Reading the interface of a minibinder against an archaeal Aha1-like protein

The surface this binder covers is a helix of the target together with a neighbouring patch of aromatic and aliphatic side chains, carried on strands and loops. The target is the Activator of Hsp90 ATPase homologue 1/2-like C-terminal domain-containing protein from Candidatus Nitrosarchaeum limnium. Nobody has measured binding here: every structure and outcome below is a computed prediction.

Target sequence: MKNELTVRKTVKISANASKVWDAITNPKVIKKYLFGTKVISTWKVGSEIIFEGNWEGKKFRDKGIIEKIEIQKLFQYTYWSIFSGMEDKKENYSLVTFELSGDDKTTKLTVSQKGFADKASQEHSDKGWRTVLQKIKVLLEE

Starting binder, 64 residues: QEPPLTYDDDIDEPGADAFADAYLRALRRAEANGDEEALKALKLLFFAFFYGLDVEKFRRLLRQ

Predicted structure:
């Protein structure tokens, strides 16, 4: 029986939800914590979201479809990368969800991703998400 | 001991951030020293892990 492998990470950030929301949806802020990664999107449900990286002059694009947006509360998109080793087909997309909760001084930011192909990928991505969340926390609390 | 089906934690808990803390310390050190080779390696490591890959496999995929 196959189980759906998941990563879920939560961090507390000493910033309000508006600031945290800006960090996960504003391409200018995203570049600061994702090594210059360019995000291209119209930010509408059903539209495409593109994450464009550059590796020694070559461009690489990860992509997905925005599934849910609830301003300052929920942001969810499907996600595929050529680096997954899987074909670009709907069944090979993972699902990424950002959730925000808290008060006017502190926001709990939770990211989850489900649909990993194997436990090694899950374990590696777990470390990646820990690093992303910590970079966001440091950026917003400086 | 069998790995969990879901990795679910609060990264503010003590001990939960050892990898992230070490990574961020190395990144700050490389930036402060202008160590471009270290920065390149840290970027590669970050994205290899973000994509669920080991570094050598990621490096090979970048060359295809």
């Amino acid at each position: 029986m196959k189980n759906e492998l998941t990563v879920r990470k939560t961090v507390k950030i000493s910033a309000n939800a508006s600031k945290v929301w800006d960090a996960i949806t504003n391409p200018k802020v995203i570049k600061k914590y994702l090594f210059g990664t360019k995000v291209i999107s119209t930010w509408k449900v059903g539209s495409e979201i593109i994450f464009e990286g550059n590796w020694e002059g070559k461009k690489f694009r990860d992509k997905g479809i925005i599934e849910k947006i609830e301003i300052q509360k929920l942001f969810q998109y499907t996600y595929w990368s050529i680096f997954s080793g899987m074909e670009d087909k709907k069944e090979n997309y993972s699902l990424v969800t950002f959730e925000l909760s808290g008060d006017d001084k502190t926001t709990k930011l939770t990211v989850s991703q489900k649909g990993f192909a194997d436990k090694a990928s899950q374990e590696h991505s777990d470390k990646g998400w820990r690093t992303v969340l910590q970079k966001i926390k440091v950026l917003l609390e400086e | 001991q069998e790995p969990p089906l879901t990795y679910d934690d609060d990264i503010d808990e003590p001990g939960a951030d050892a990898f992230a803390d070490a990574y961020l310390r190395a990144l700050r050190r490389a930036e402060a020293n202008g160590d471009e080779e270290a920065l390149k390696a840290l970027k590669l490591l970050f994205f290899a892990f973000f994509y669920g890959l080991d570094v050598e496999k990621f490096r090979r995929l970048l060359r295809q």

In the starting model, the binder's first helix lies along the target helix from K127 to K135. Its second helix reaches from there to target L34, F35 and W55, and its third covers target W55, F60 and F83. An acidic N-terminal tail runs beside target residues 6 to 12. Each variant is made from the current lead and compared with it, beginning with this design.

1. L5→K leaves predicted binding about the same. In the tail, L5 makes backbone hydrogen bonds to target T6 and Q122. The lysine loses these and sits near the like charge of target R130, while binder Y7 picks up target V7. The tail seems able to rearrange at little cost, and the starting design remains the current lead.

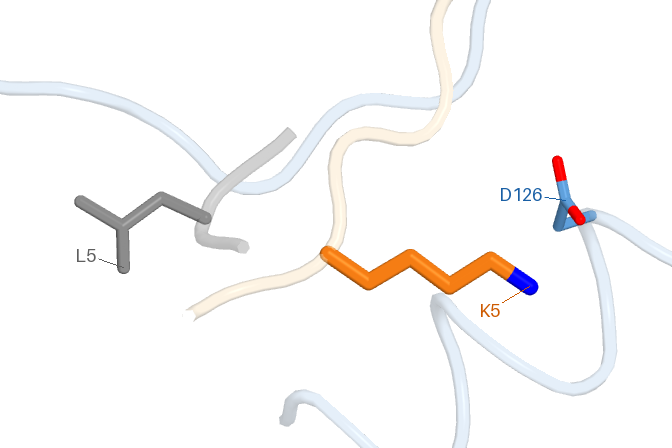
L5→K near target D126, with the old binder laid onto the new pose; the old side chain is gray, the new one orange and the target's residues blue. In every panel, a dashed line is a polar contact in that particular model; the text follows the consensus of the predictions, so the two can differ.

2. Y23→L with F49→M underperforms in silico. In helix 1, leucine gives up the tyrosine's contact with target T131. In helix 2, methionine keeps target K127 but loses the packing on H124 and the backbone hydrogen bond with S125. Binder F19 and F46 also shed contacts. Either missing ring could be responsible, and neither mutation is kept.

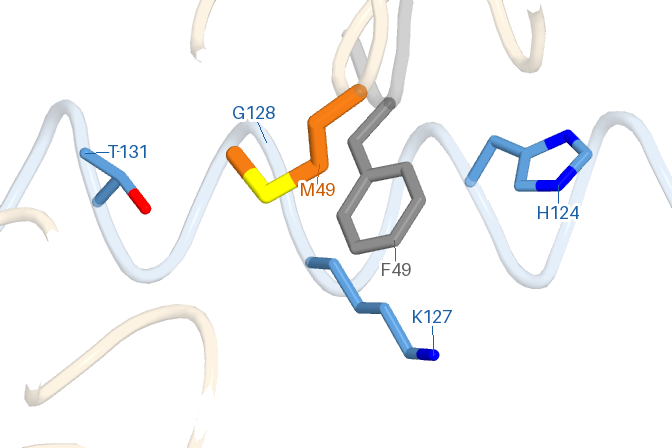
F49→M with target H124, K127, G128 and T131.

3. L44→F is expected to reduce affinity. L44, in helix 2, rests against target W55, and with phenylalanine there the binder cannot be placed reliably. Perhaps the larger, stiffer ring does not fit beside the tryptophan, so leucine stays.

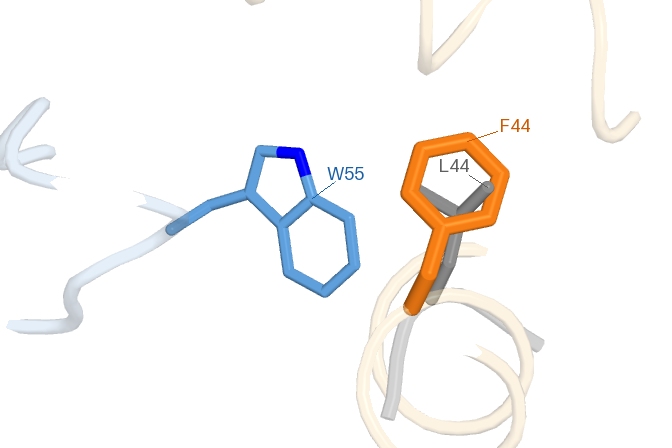
L44→F beside target W55.

4. With F58→K, predicted binding is far weaker. F58, in helix 3, lies against target W55 and F83, whereas the lysine variant has no dependable binding mode. A likely reason is that this aromatic patch needs a nonpolar partner, since burying a charge means stripping away its water. The mutation is dropped.

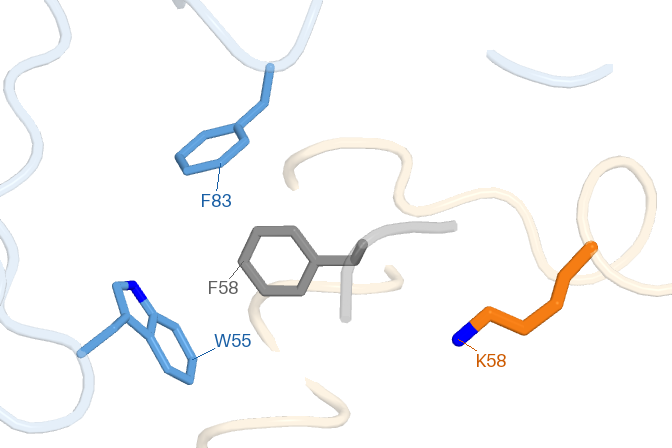
F58→K with target W55 and F83, the variant laid onto the earlier design's pose.

5. F50→L outperforms the current lead in silico. Both side chains pack from helix 2 against target W129 and V132, but leucine also touches G128. Glycine leaves a shallow hollow on a helix face, and a compact branched side chain may settle there more easily than a ring. Although binder L62 loses target F60, this variant becomes the current lead.

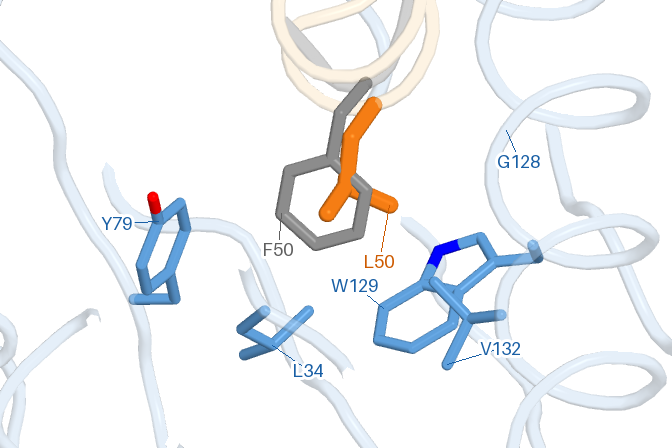
F50→L among target L34, Y79, G128, W129 and V132.

6. P4→G plus F46→P is far inferior by the score and is discarded. P4 only grazes target Q122, but F46 sits centrally, against target L34, F35, T131, V132 and K135. The variant's placement is uncertain. Proline both removes that ring and tends to break helices, which makes it the likelier cause, though it is not tested alone.

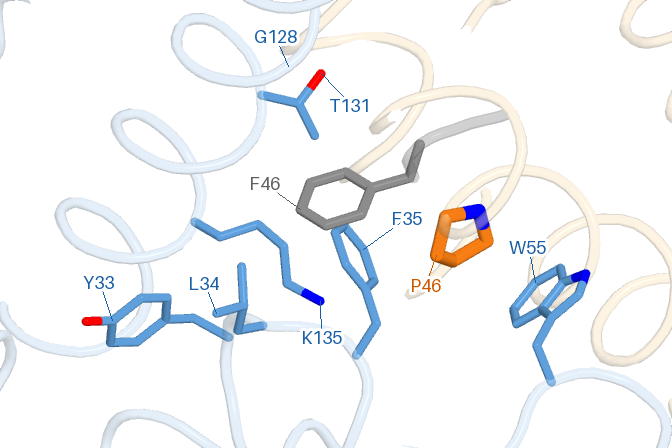
F46→P with nearby target residues, including L34, F35, T131 and K135.

7. P3→K makes no appreciable difference to predicted binding. The tail proline just brushes target K119, and the lysine finds no lasting partner. This position appears to contribute little, and the current lead is unchanged.

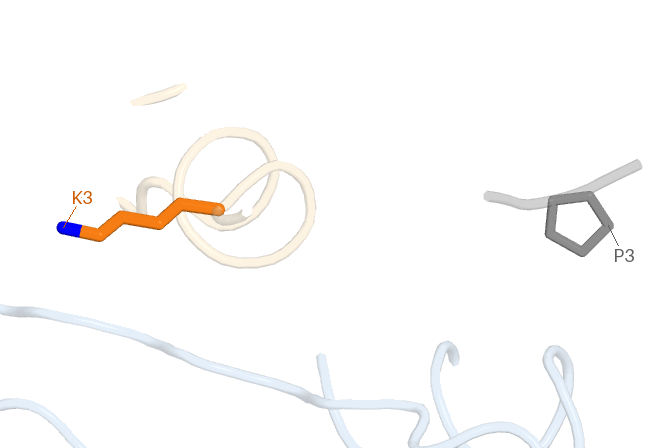
P3→K, with the old binder laid onto the new pose and no target residue close enough to draw.

8. When Y23→D is combined with F47→L, the modelled interface deteriorates sharply. Y23 lies on target T131, and F47, in helix 2, on target F35 and W55. Without them, no trustworthy complex emerges. A carboxylate at a packed site and reduced coverage of the target's rings are both plausible causes. Neither mutation goes forward.

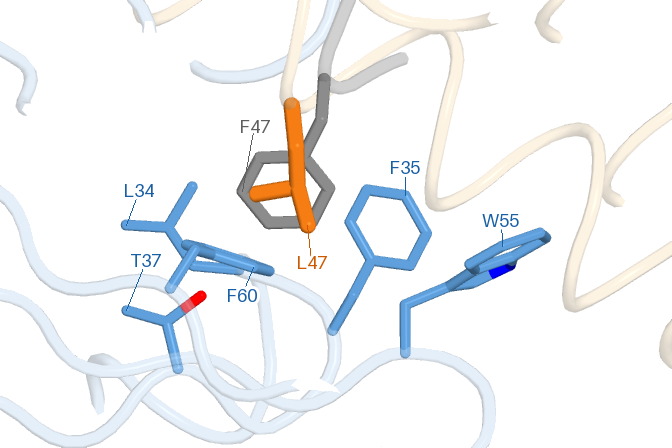
F47→L with target L34, F35, T37, W55 and F60.

9. F49→V gives weaker predicted binding. Valine keeps the backbone hydrogen bond with target S125 and touches G128, but loses the ring's packing against H124 and K127. It is probably too short to cover those side chains, and its β-branching suits a helix less well. New contacts from binder I11 and A20 do not compensate, so F49 stays.

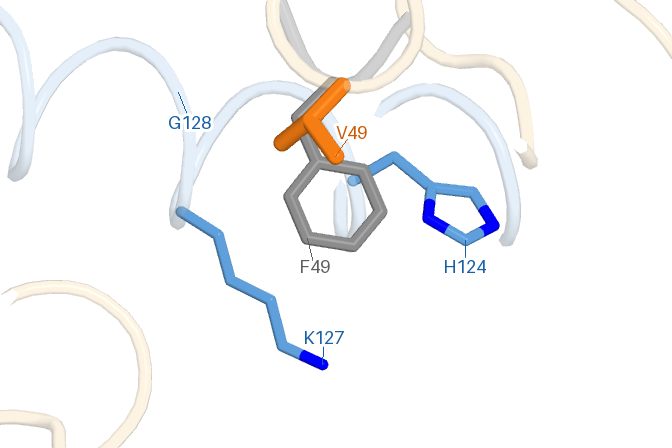
F49→V with target H124, K127 and G128.

10. K43→G together with Y51→F is expected to reduce affinity greatly. In helix 2, K43 lies across target F35 and W55 and hydrogen bonds to the backbone of N54. Y51 hydrogen bonds to target D62 and packs against S81 and F83. The variant lacks both hydrogen-bonding groups, and its position on the target is unresolved. Glycine may also loosen the helix, but the effects cannot be separated. Both mutations are dropped.

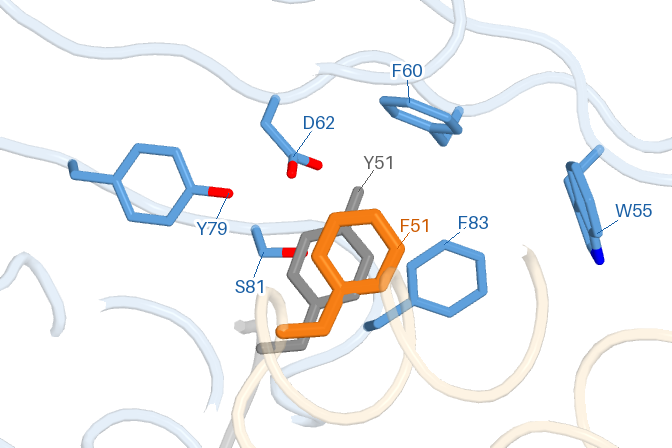
Y51→F with surrounding target residues, including D62, S81 and F83.

11. With L24→M and K40→R, the modelled interface improves. In helix 1, methionine retains the leucine's contacts with target Q134 and K135 and extends to V138. In helix 2, K40 skims target E56, and arginine only skims W55 and E56. Binder G52 also gains a backbone hydrogen bond to target H124. Methionine's longer reach is an appealing but unproven explanation. Both mutations join F50→L in the current lead.

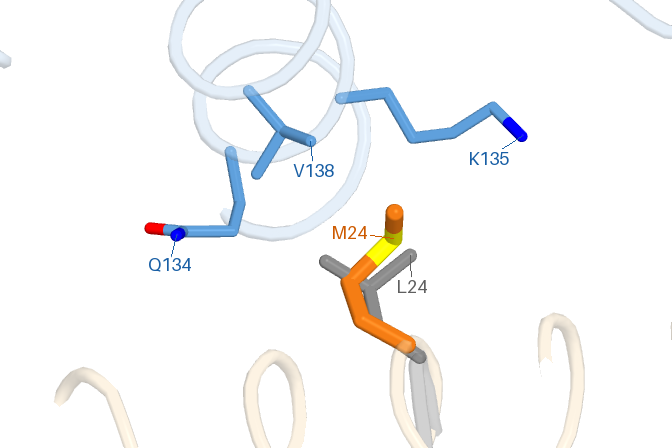
L24→M with target Q134, K135 and V138.

12. E13→K with Q64→N underperforms heavily in silico and is set aside. In the tail, position 13 loses a faint contact with target K9, while the C-terminal residue stays marginally in touch with target K58. Binder M24 loses target V138, yet the tail gains backbone hydrogen bonds with target T10. These contacts do not explain so large a drop.

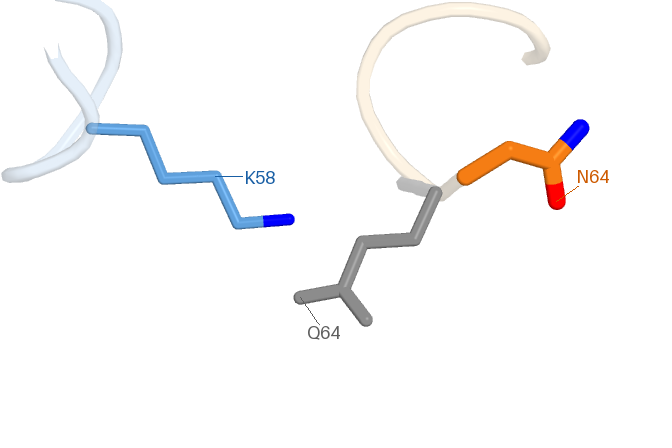
Q64→N near target K58.

13. F49→V, now made in the lead carrying M24 and R40, is inferior by the score. Valine touches target K127 and G128 and keeps backbone bonding with S125, but misses H124. Binder M24, L44 and G52 lose contacts too. Packing on target H124 disappears in every variant so far that replaces F49, suggesting that it is part of the ring's value. F49 is retained.

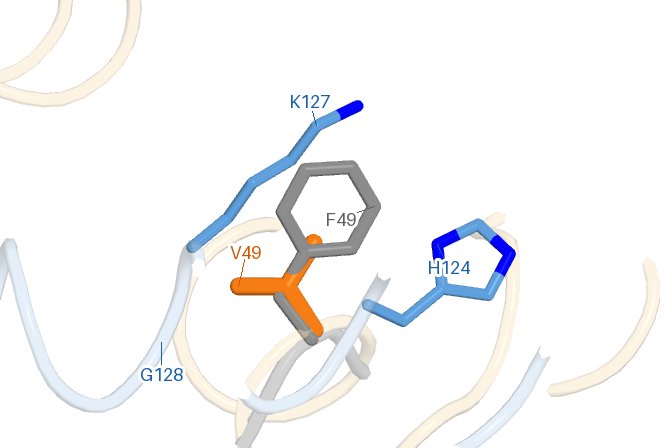
F49→V alongside target H124, K127 and G128.

14. F58→Y makes predicted binding much weaker. In the current lead F58 packs against target F83, and adding just a hydroxyl leaves the complex without a reliable arrangement. Taken with the lysine result, this suggests a snug, nonpolar site that tolerates polar groups poorly, even on the same ring. Phenylalanine stays.

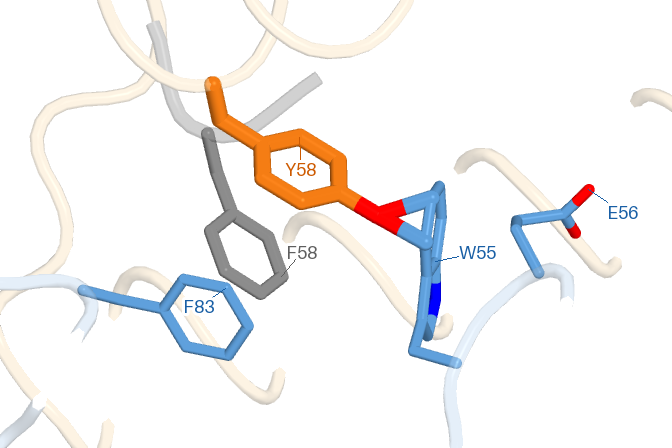
F58→Y with target W55, E56 and F83.

15. A16→F paired with Y23→F, both in helix 1, is expected to reduce affinity. A16 makes a backbone hydrogen bond to target R130, which F16 merely grazes. F23 keeps target T131 and adds F35, and binder D17 gains packing on target R130. Bulk at position 16 or the missing hydroxyl at 23 may outweigh those gains. The current lead stands.

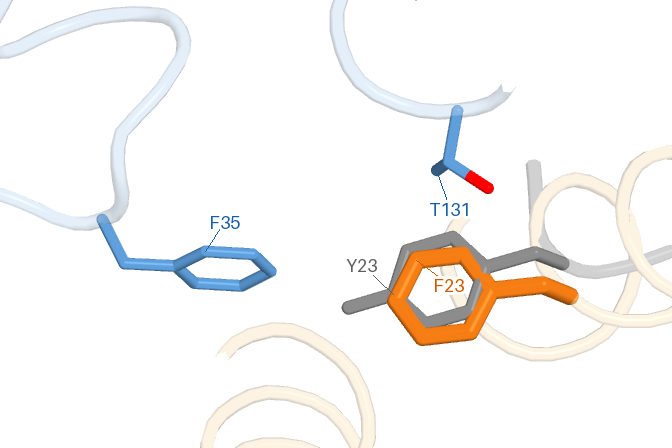
Y23→F with target F35 and T131.

16. D10→G comes out about level by the score. Neither residue at this tail position holds a steady contact with the target, which fits the neutral result. Binder G52 loses its hydrogen bond to target H124 without evident cost. The mutation is not carried forward.

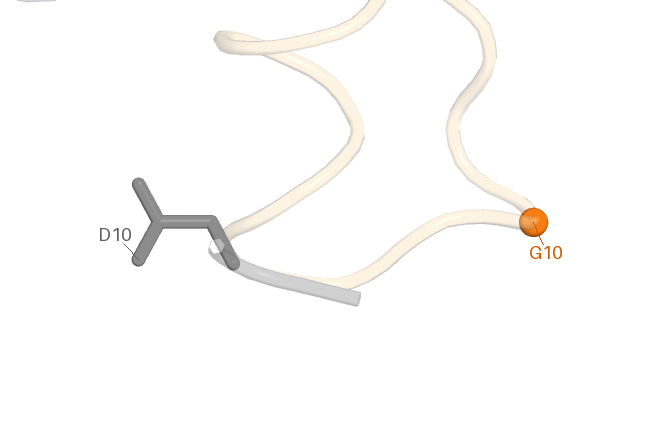
D10→G, with the old binder laid onto the new pose and no target residue within drawing distance.

17. With P14→M, predicted binding is stronger, and the mutation is kept. The proline, just before helix 1, has no stable target contact. M14 and binder I11 now both make backbone hydrogen bonds to target K127, and binder A16 packs against target D126, although binder L44 and G52 lose contacts. Since methionine's contact is through its backbone, the benefit may come from releasing proline's constraint on the loop.

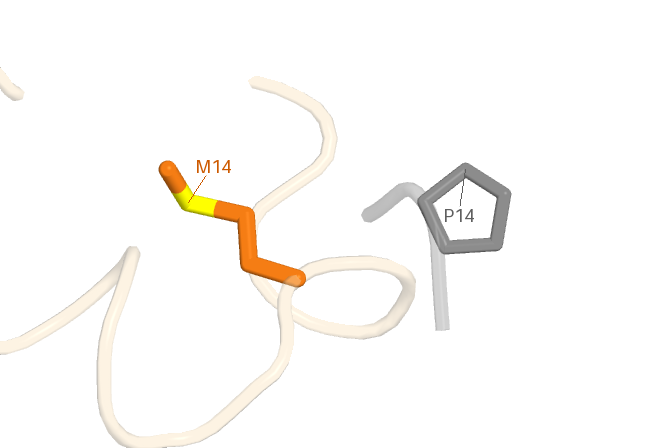
P14→M, with the old binder laid onto the new pose and no target residue near enough to be shown.

That last variant is the best design overall, carrying P14→M, L24→M, K40→R and F50→L. It far outperforms the starting design in silico, and its interface is predicted with confidence.

Final binder: QEPPLTYDDDIDEMGADAFADAYMRALRRAEANGDEEALRALKLLFFAFLYGLDVEKFRRLLRQ

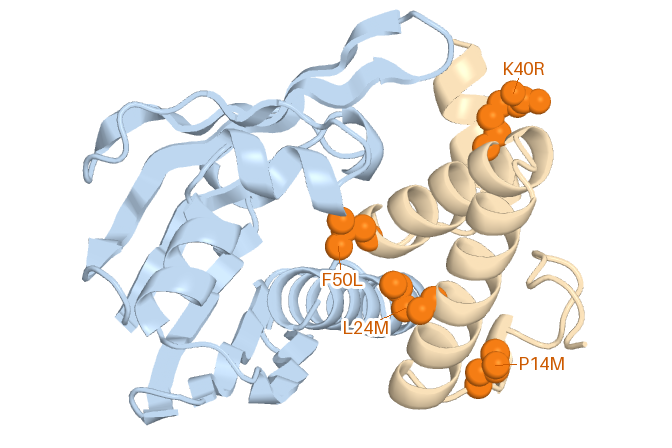
The whole final complex, with the target pale blue, the binder pale orange and the side chains that differ from the start as orange spheres.

So what does this target want? The predictions favor a largely hydrophobic face on binder helix 2. F46 bridges target L34 and F35 and the target helix, while F47 covers target F35 and W55. Position 49 does best as phenylalanine, reaching target H124 and K127. Leucine is preferred to phenylalanine at 50, beside target G128, and also at 44, so more bulk is not automatically helpful. On helix 3, position 58 favors an unsubstituted phenyl ring against target W55 and F83, with binder L61 and L62 completing the patch.

Around that core, the best model keeps binder K43 and Y51 as hydrogen-bond donors to target N54 and D62, and Y23 against target T131. It also has methionine at 24 reaching target V138, accompanied by arginine at 40. These positions, like 46 and 47, change only in paired mutations, so their individual importance is inferred.

The tail is indifferent to the mutations tried at 3, 5 and 10, and its starting contacts with the target's N-terminal segment are absent from the final model. Nearer helix 1, the predictions favor methionine over proline at 14, with the loop backbone meeting target K127. They argue against a charge or hydroxyl at 58, valine at 49 and, more tentatively, proline or glycine at the contact positions of helix 2. The combination of E13→K and Q64→N is also disfavored, though the reason remains unclear.